Designing a minibinder against a hydrogenase maturation protease

The target was a hydrogenase maturation protease from Synergistales, a member of a family that trims the large subunit of nickel-iron hydrogenases. Its site combined helical surface with neighboring loops, and the binder was a 67-residue miniprotein that met it with two helices.

Target sequence: MKVLVLGYGNPYRGDDGLGPLLAERVAQWLASLGEAAELWVGQQLLPELAEELVNHDVAIFCDASAVPLEDGFLLEELDISSDPEGLTLHSVSPQWLLGLAQSLAGRMPKACLLSVEGESFDFREGLTPRCEERAKAALQRFQIWWKNGNDSAVMI

Starting binder sequence: DIDDEIEEILHMIETLRRLLKKLIKRRKKNGGNKFDDNILKPLKKFVKEIIDIYEEVVEQEEEEEEQ

In silico complex, binder last:
């Protein structure tokens, strides 16, 4: 099983560094289970990543949310989108990128998006303490999701 | 560095043109459908916009070197 973890955001903009940081933590945790995950980090998603998506069985997208999330984070399973606004010079949505993978090769990975609500996006390095707590909780939620999805002997 | 940025943009253009070529070829093979057309159209626009930016950056660099 080939796993791709994608983290995106600007680490010089405070909590916008949540994406890259969370992706690294997810990949490290997967490695601790013996799952060799490939890690991609950048400031924003790019259309050419669709070729990487085609070559993987699972994709995990990690980013910061500038809008409130009820629990300070959200894990959601993704489906494809062909919304034309999913690709602009300023952003590429994971759902549009998955749609591109589907159109290129007729296949795409099973995908999820792990979002953490940022508190400050000021020009500085590092997460706020509140967002460190949110990132920890988000990782724990991901760990549950991963174990439930990959354990065919699901506990009764 | 501006020269490194120009090279990165050019590499992106080459990659995106190859992706467009694949999509157009697949569309000819499979026939068109609404979903694939809705992917293809924004990608064509995106590539065109990136090419315009590249040409503008190169033109500015050439003008500065001439002065």
């Amino acid at each position: 099983m080939k796993v791709l973890v994608l983290g995106y955001g600007n680490p010089y903009r405070g909590d916008d560094g949540l994406g890259p940081l969370l992706a690294e933590r997810v990949a490290q945790w997967l490695a601790s289970l013996g799952e060799a995950a490939e890690l991609w980090v950048g400031q924003q998603l790019l259309p050419e990543l669709a070729e990487e998506l085609v070559n993987h069985d699972v994709a995990i997208f990690c980013d910061a949310s500038a809008v409130p999330l009820e629990d300070g984070f959200l894990l959601e399973e993704l489906d494809i989108s062909s919304d034309p606004e999913g690709l602009t010079l300023h952003s590429v949505s994971p759902q549009w990128l998955l749609g591109l993978a589907q159109s290129l090769a007729g296949r795409m990975p099973k995908a999820c998006l792990l979002s953490v609500e940022g508190e400050s996006f000021d020009f500085r390095e590092g997460l706020t303490p509140r967002c460190e707590e949110r990132a920890k909780a988000a990782l724990q939620r991901f760990q549950i999701w991963w174990k439930n999805g990959n354990d065919s002997a699901v506990m009764i | 560095d501006i020269d490194d940025e120009i090279e990165e943009i050019l590499h992106m253009i080459e990659t995106l043109r190859r992706l467009l070529k694949k999509l157009i070829k697949r569309r000819k093979k499979n026939g068109g459908n609404k979903f694939d057309d809705n992917i293809l159209k924004p990608l064509k626009k995106f590539v065109k916009e990136i090419i315009d930016i590249y040409e503008e950056v190169v033109e500015q660099e050439e003008e500065e070197e001439e002065q």

At the start, the binder's first helix set L16, L19 and L23 against a patch formed by target P47, E51, L100, S103 and L104, while binder R18 and K22 formed salt bridges with target E51. From the second helix, F35 lay against target I80, S81, S82 and G99, I39 reached target W96, and F46 rested on target P47, L87, T88 and L89.

All structures and effects described here came from computation, not from experiment. Each candidate carried mutations in the binder and was compared with the parent, the best design up to that point.

D36S+N38D was predicted to impair binding. Binder D36 had hydrogen-bonded to target S103, and N38 had rested against target S82, but their replacements only grazed those serines. Binder I39 also lost its packing on target S103, and E49 on target L89, which a new contact between binder M12 and target P47 apparently did not offset. The starting design remained the parent.

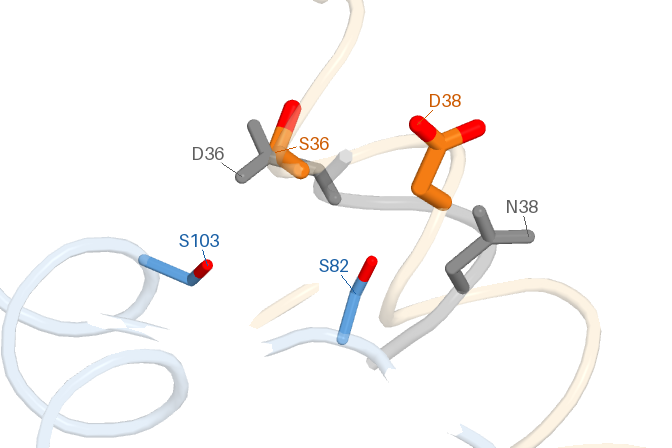
D36S+N38D beside target S82 and S103, with old side chains in gray, new ones in orange and target residues in blue. Only one of the repeated predictions is pictured each time, with dashes for its possible hydrogen bonds; the text goes by what most predictions agree on, which may be fewer bonds.

R26K+K45R was predicted to improve binding, and it became the parent. Lysine at 26 kept the hydrogen bond to the backbone of target S103 but gave up packing on target L104, and binder L23 slipped off target L100. R45 brushed target P84 and L87, where K45 had made no lasting contact. Arginine's longer reach may have helped, but these contacts hardly explained the gain.

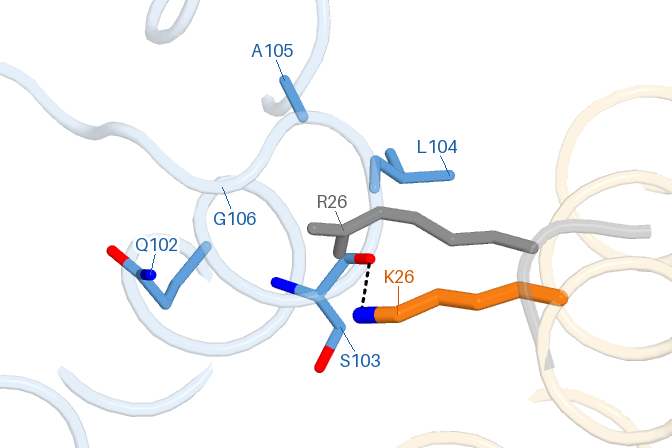
R26K near target S103, L104 and A105.

R18Y+F35L was predicted to diminish binding sharply. Tyrosine, lacking a positive charge, could not maintain the salt bridge with target E51, and L35 held none of the contacts F35 had made around target I80. The binder shifted, gaining hydrogen bonds to target H90 and E48 while its I39 left target S82 and W96.

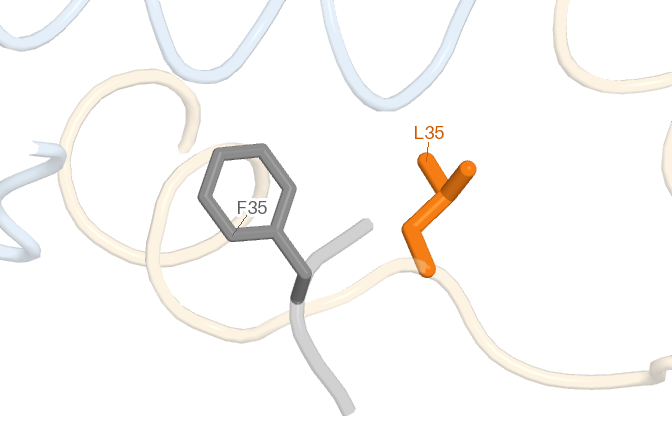
F35L, with the old binder laid onto the new pose and no target residue near enough to draw.

For F35P+F46L, the prediction was a severe loss of binding, and the binder could not be placed reliably. Both aromatic rings were gone, one from beside target I80 and the other from target P47 and the L87 to L89 loop. Proline, which cannot donate a backbone hydrogen bond, may also have disturbed the second helix.

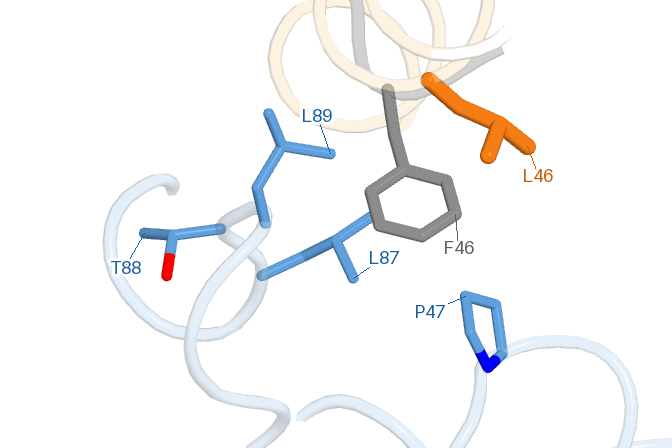
F46L, overlaid on the parent's pose, with target P47, L87, T88 and L89.

K26R+F35L+F46N was predicted to be very harmful, again without a dependable model of the complex. Arginine at 26 had been accommodated in the starting design, so the missing phenylalanines were the likelier cause. A small, polar asparagine would be a poor cover for target L87 and L89.

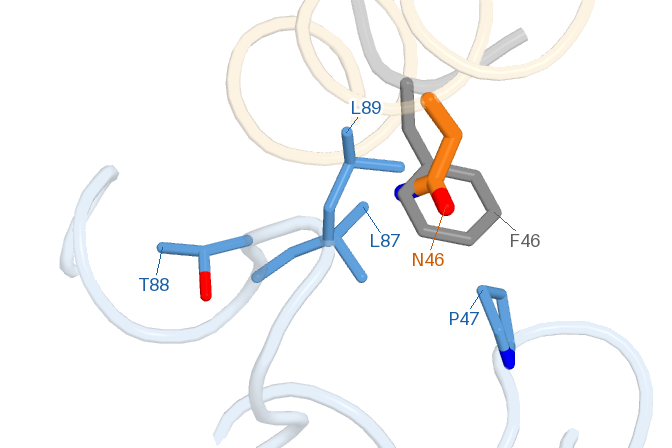
F46N, overlaid on the parent's pose, among target P47, L87, T88 and L89.

M12F+L16M+D36S was predicted to impair binding greatly. In the parent, M12 had skimmed target E48, L16 had packed against target P47 and E48, and D36 had bonded to target S103. No trustworthy arrangement emerged, so crowding by the new ring could not be distinguished from the effects of changing L16 or D36.

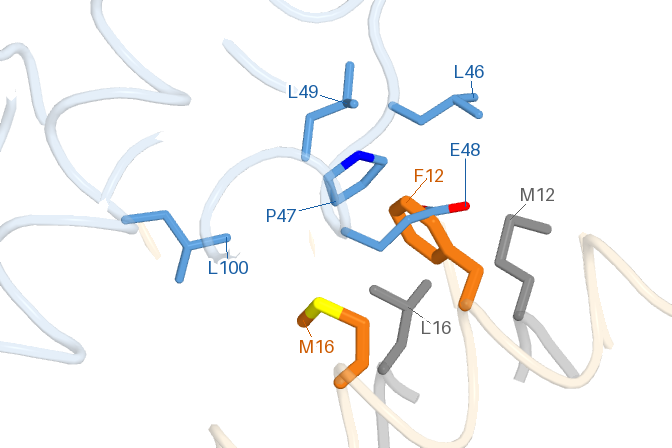
M12F+L16M, overlaid on the parent's pose, near target P47, E48 and L100.

K22Q+L23Y+I50N was predicted to be highly harmful, and the binder's position became uncertain. K22 and L23 had both leaned on target L104, and I50 on target L89. All the replacements brought neutral polar groups toward these leucines, which probably favored hydrocarbon neighbors.

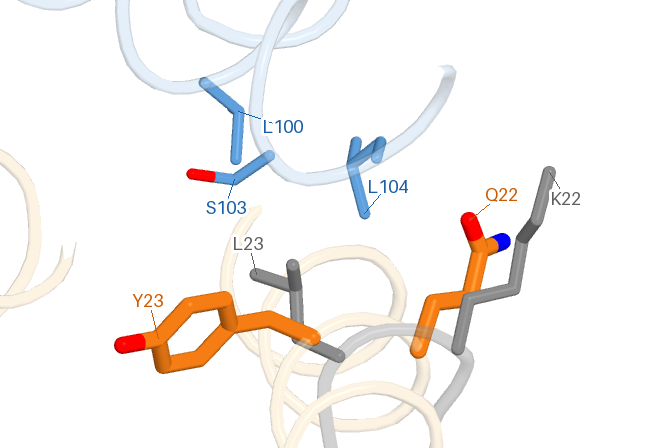
L23Y and K22Q beside target L100, S103 and L104.

K26R+P42G+Y54H was predicted to boost binding, and all three mutations were carried forward. The restored arginine kept the bond to the backbone of target S103 and added packing on target L104 and A105. Binder T15, L19 and L23 gained contacts with target E48, P47 and L100, respectively. Glycine gave up proline's contact with target P84, and position 54 stayed clear of the target.

In this new parent, binder R45 hydrogen-bonded to the backbone of target P84 and L87. Removing the proline may have let the second helix settle closer to that loop, though no mutation was tested alone.

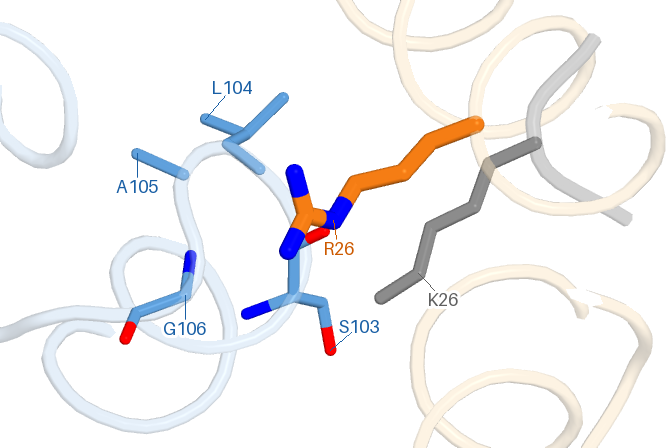
K26R alongside target S103, L104, A105 and G106.

F35L+D36S was predicted to diminish binding substantially. Leucine still touched target I80 and reached Q102, but it no longer covered target S81, S82 or G99. Serine at 36 again lost the hydrogen bond to target S103, so neighboring positions gave up contacts together.

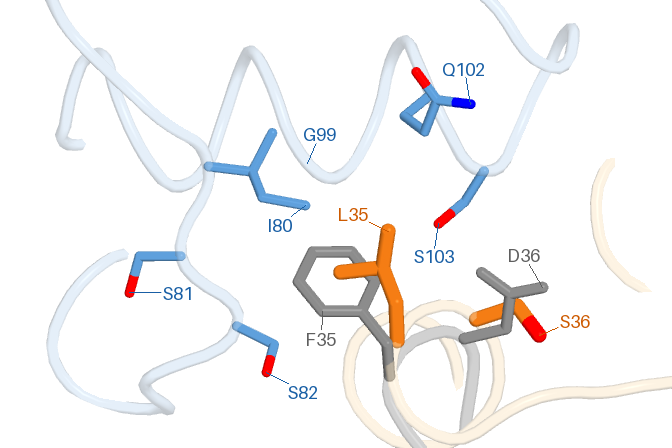
F35L+D36S with target I80, S82, G99, Q102 and S103.

L16A+K34E+F35L was predicted to do great harm to binding. Alanine was too short to retain the contact with target P47, and L35 again met only target I80 and Q102. Binder D36 also packed less against target S103. Position 34 had no stable contact with either charge.

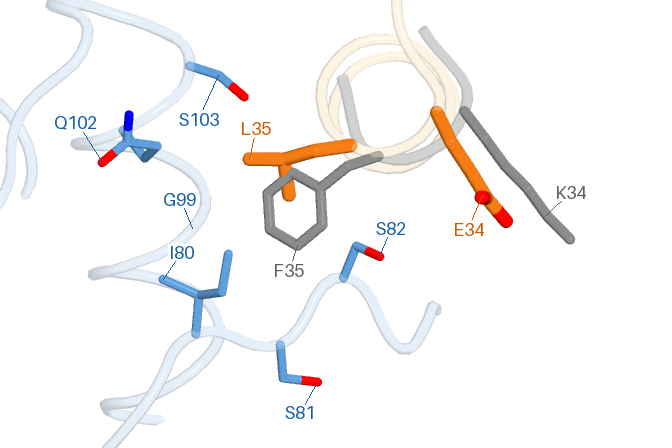
F35L and K34E near target I80, S82, G99 and Q102.

With L19K+R45K, binding was predicted to suffer badly, and no convincing complex was found. L19 had sat amid target P47, E48, E51 and L104. Despite the nearby glutamates, burying a charge in that snug position was probably costly. The candidate also removed the arginine that had bonded to the backbone of target P84 and L87.

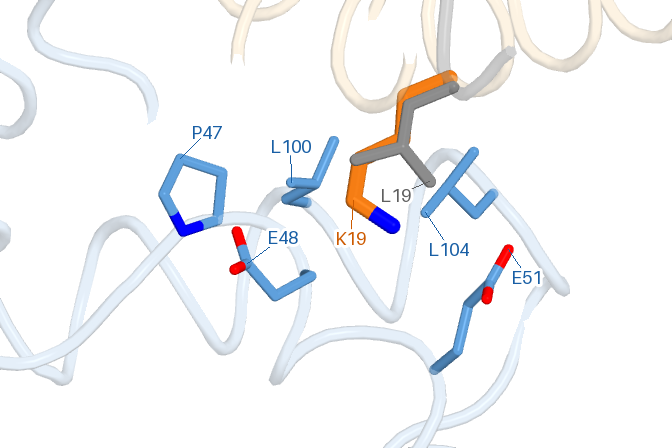
L19K among target P47, E48, E51, L100 and L104.

D3K+T15V+F35L was predicted to impair binding. Position 3 lay away from the interface, and valine packed on target E48 as threonine had. The visible loss was at 35, where leucine once more traded target S81, S82 and G99 for Q102. This was the clearest hint that the flat ring fitted there better than a branched side chain.

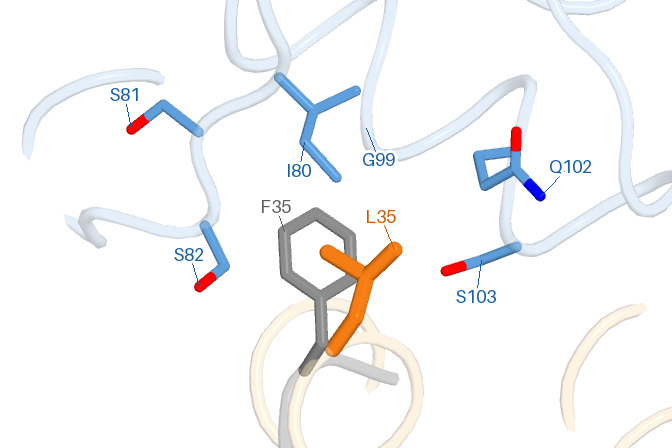
F35L next to target I80, S81, S82, G99 and Q102.

R26F+R45K+F46M was predicted to weaken binding markedly. F26 spread over target S103 to G106 but could not donate the hydrogen bond to the backbone. K45 lost hold of the target loop, M46 kept target L87 and L89 but not P47 or T88, and binder I53 left target L89. Broader packing at 26 evidently did not make up for these losses.

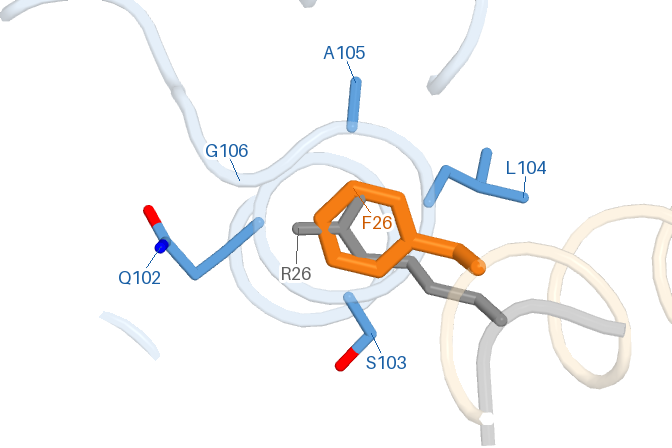
R26F against target S103, L104, A105 and G106.

R26N+F35N was predicted to be harmful. Both asparagines found hydrogen bonds, N26 with the backbone of target S103 and L104, and N35 with target S82. However, position 26 lost its packing on target L104 and A105, and position 35 on target S81 and G99. The polar bonds seemed insufficient to replace the surface the larger residues had covered.

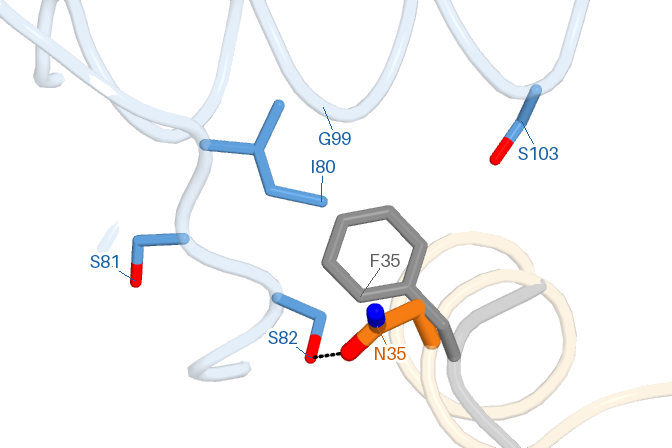
F35N near target I80, S81, S82 and G99.

G42M+E49Q+I50T was predicted to diminish binding greatly. Methionine made new contacts with target D83, P84 and W96, but binder R45 lost its bonds to the loop backbone, perhaps because the added bulk held the loop away. Q49 preserved packing on target L89, whereas the smaller, more polar T50 scarcely reached it.

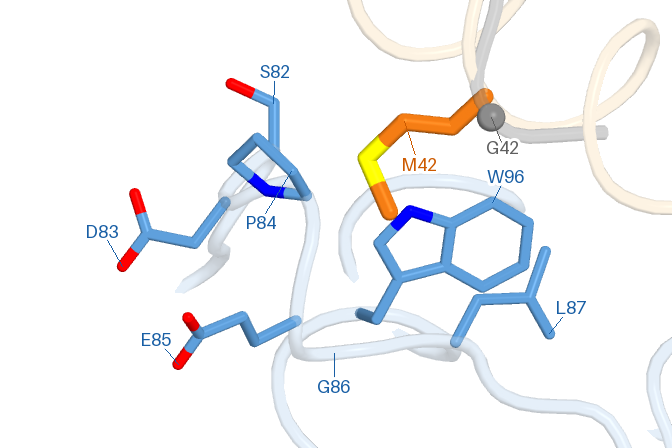
G42M beside target D83, P84, L87 and W96.

L23Q+G42L was predicted to impair binding severely, leaving no reliable placement. Glutamine put an amide where L23 had nestled against target L100, S103 and L104, and leucine added bulk where glycine had just brushed target L87. Either could have been responsible.

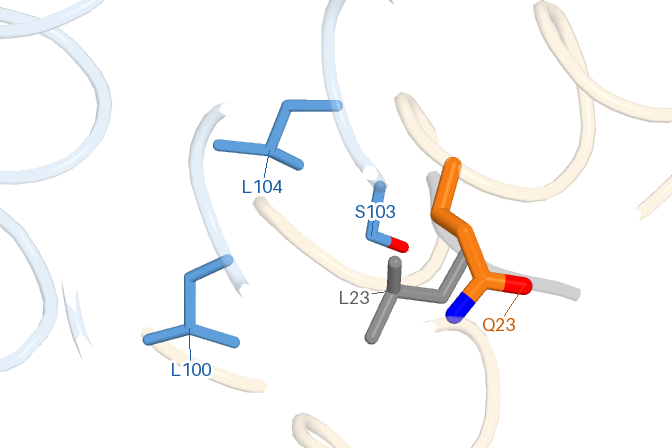
L23Q facing target L100, S103 and L104.

N38D+Q60A was predicted to be harmless but no real help, so the parent was kept. D38 lost the hydrogen bond N38 had made to target S82, and position 60 lay outside the interface. That bond therefore looked dispensable, which suggested that D36S had been the costlier half of the first candidate, although the parents differed.

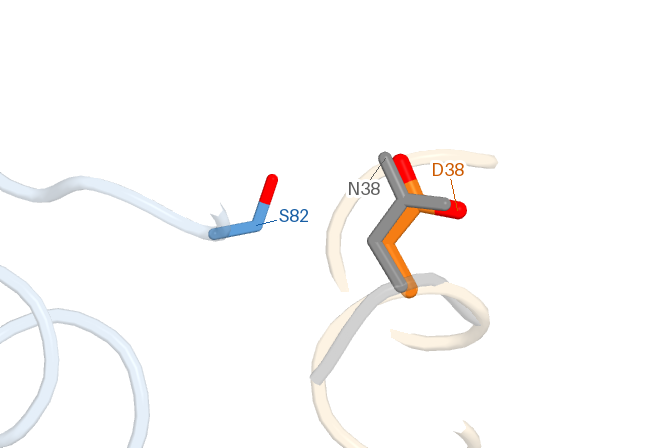
N38D next to target S82.

The best design overall was the parent created by K26R+P42G+Y54H. Position 26 had returned to arginine, so it differed from the start only by P42G+K45R+Y54H. It was predicted to bind far better than the starting design, with a confidently modelled interface.

Final binder sequence: DIDDEIEEILHMIETLRRLLKKLIKRRKKNGGNKFDDNILKGLKRFVKEIIDIHEEVVEQEEEEEEQ

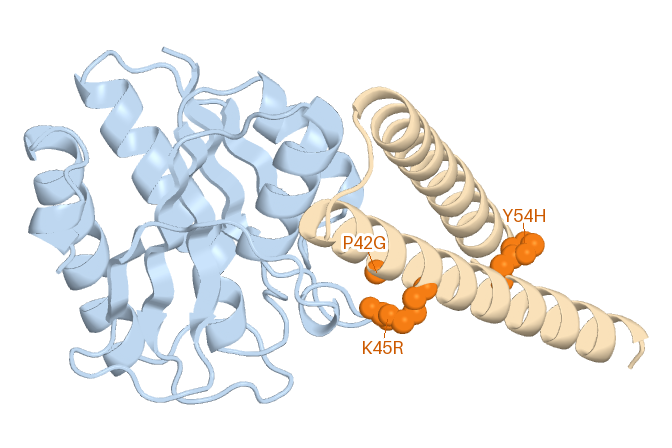
The final complex, with the target in pale blue, the binder in pale orange and side chains that differ from the start as orange spheres.

Because mutations always came in groups, the preferences at single positions remained inferences. On the binder's first helix, the predictions favored leucines at 16, 19 and 23 over target P47, L100 and L104, with positive residues at 18 and 22 beside target E51. Position 26 suited a long hydrogen-bond donor, arginine or lysine, reaching the backbone of target S103.

On the second helix, they favored phenylalanine at 35 against target I80 to S82 and G99, and at 46 against target P47 and L87 to L89. They also favored aspartate at 36 for target S103, isoleucine at 50 for target L89, and glycine at 42 together with an arginine at 45 that bonded to the loop backbone. Binder I39, packed against target W96 and L100, was central but never varied, while position 38 appeared tolerant.

The changes to avoid, by these predictions, were replacing either phenylalanine with a smaller residue, putting polar or charged groups at 19, 23 or 50, adding bulk at 42, and giving up the polar contacts at 18, 36 or 45.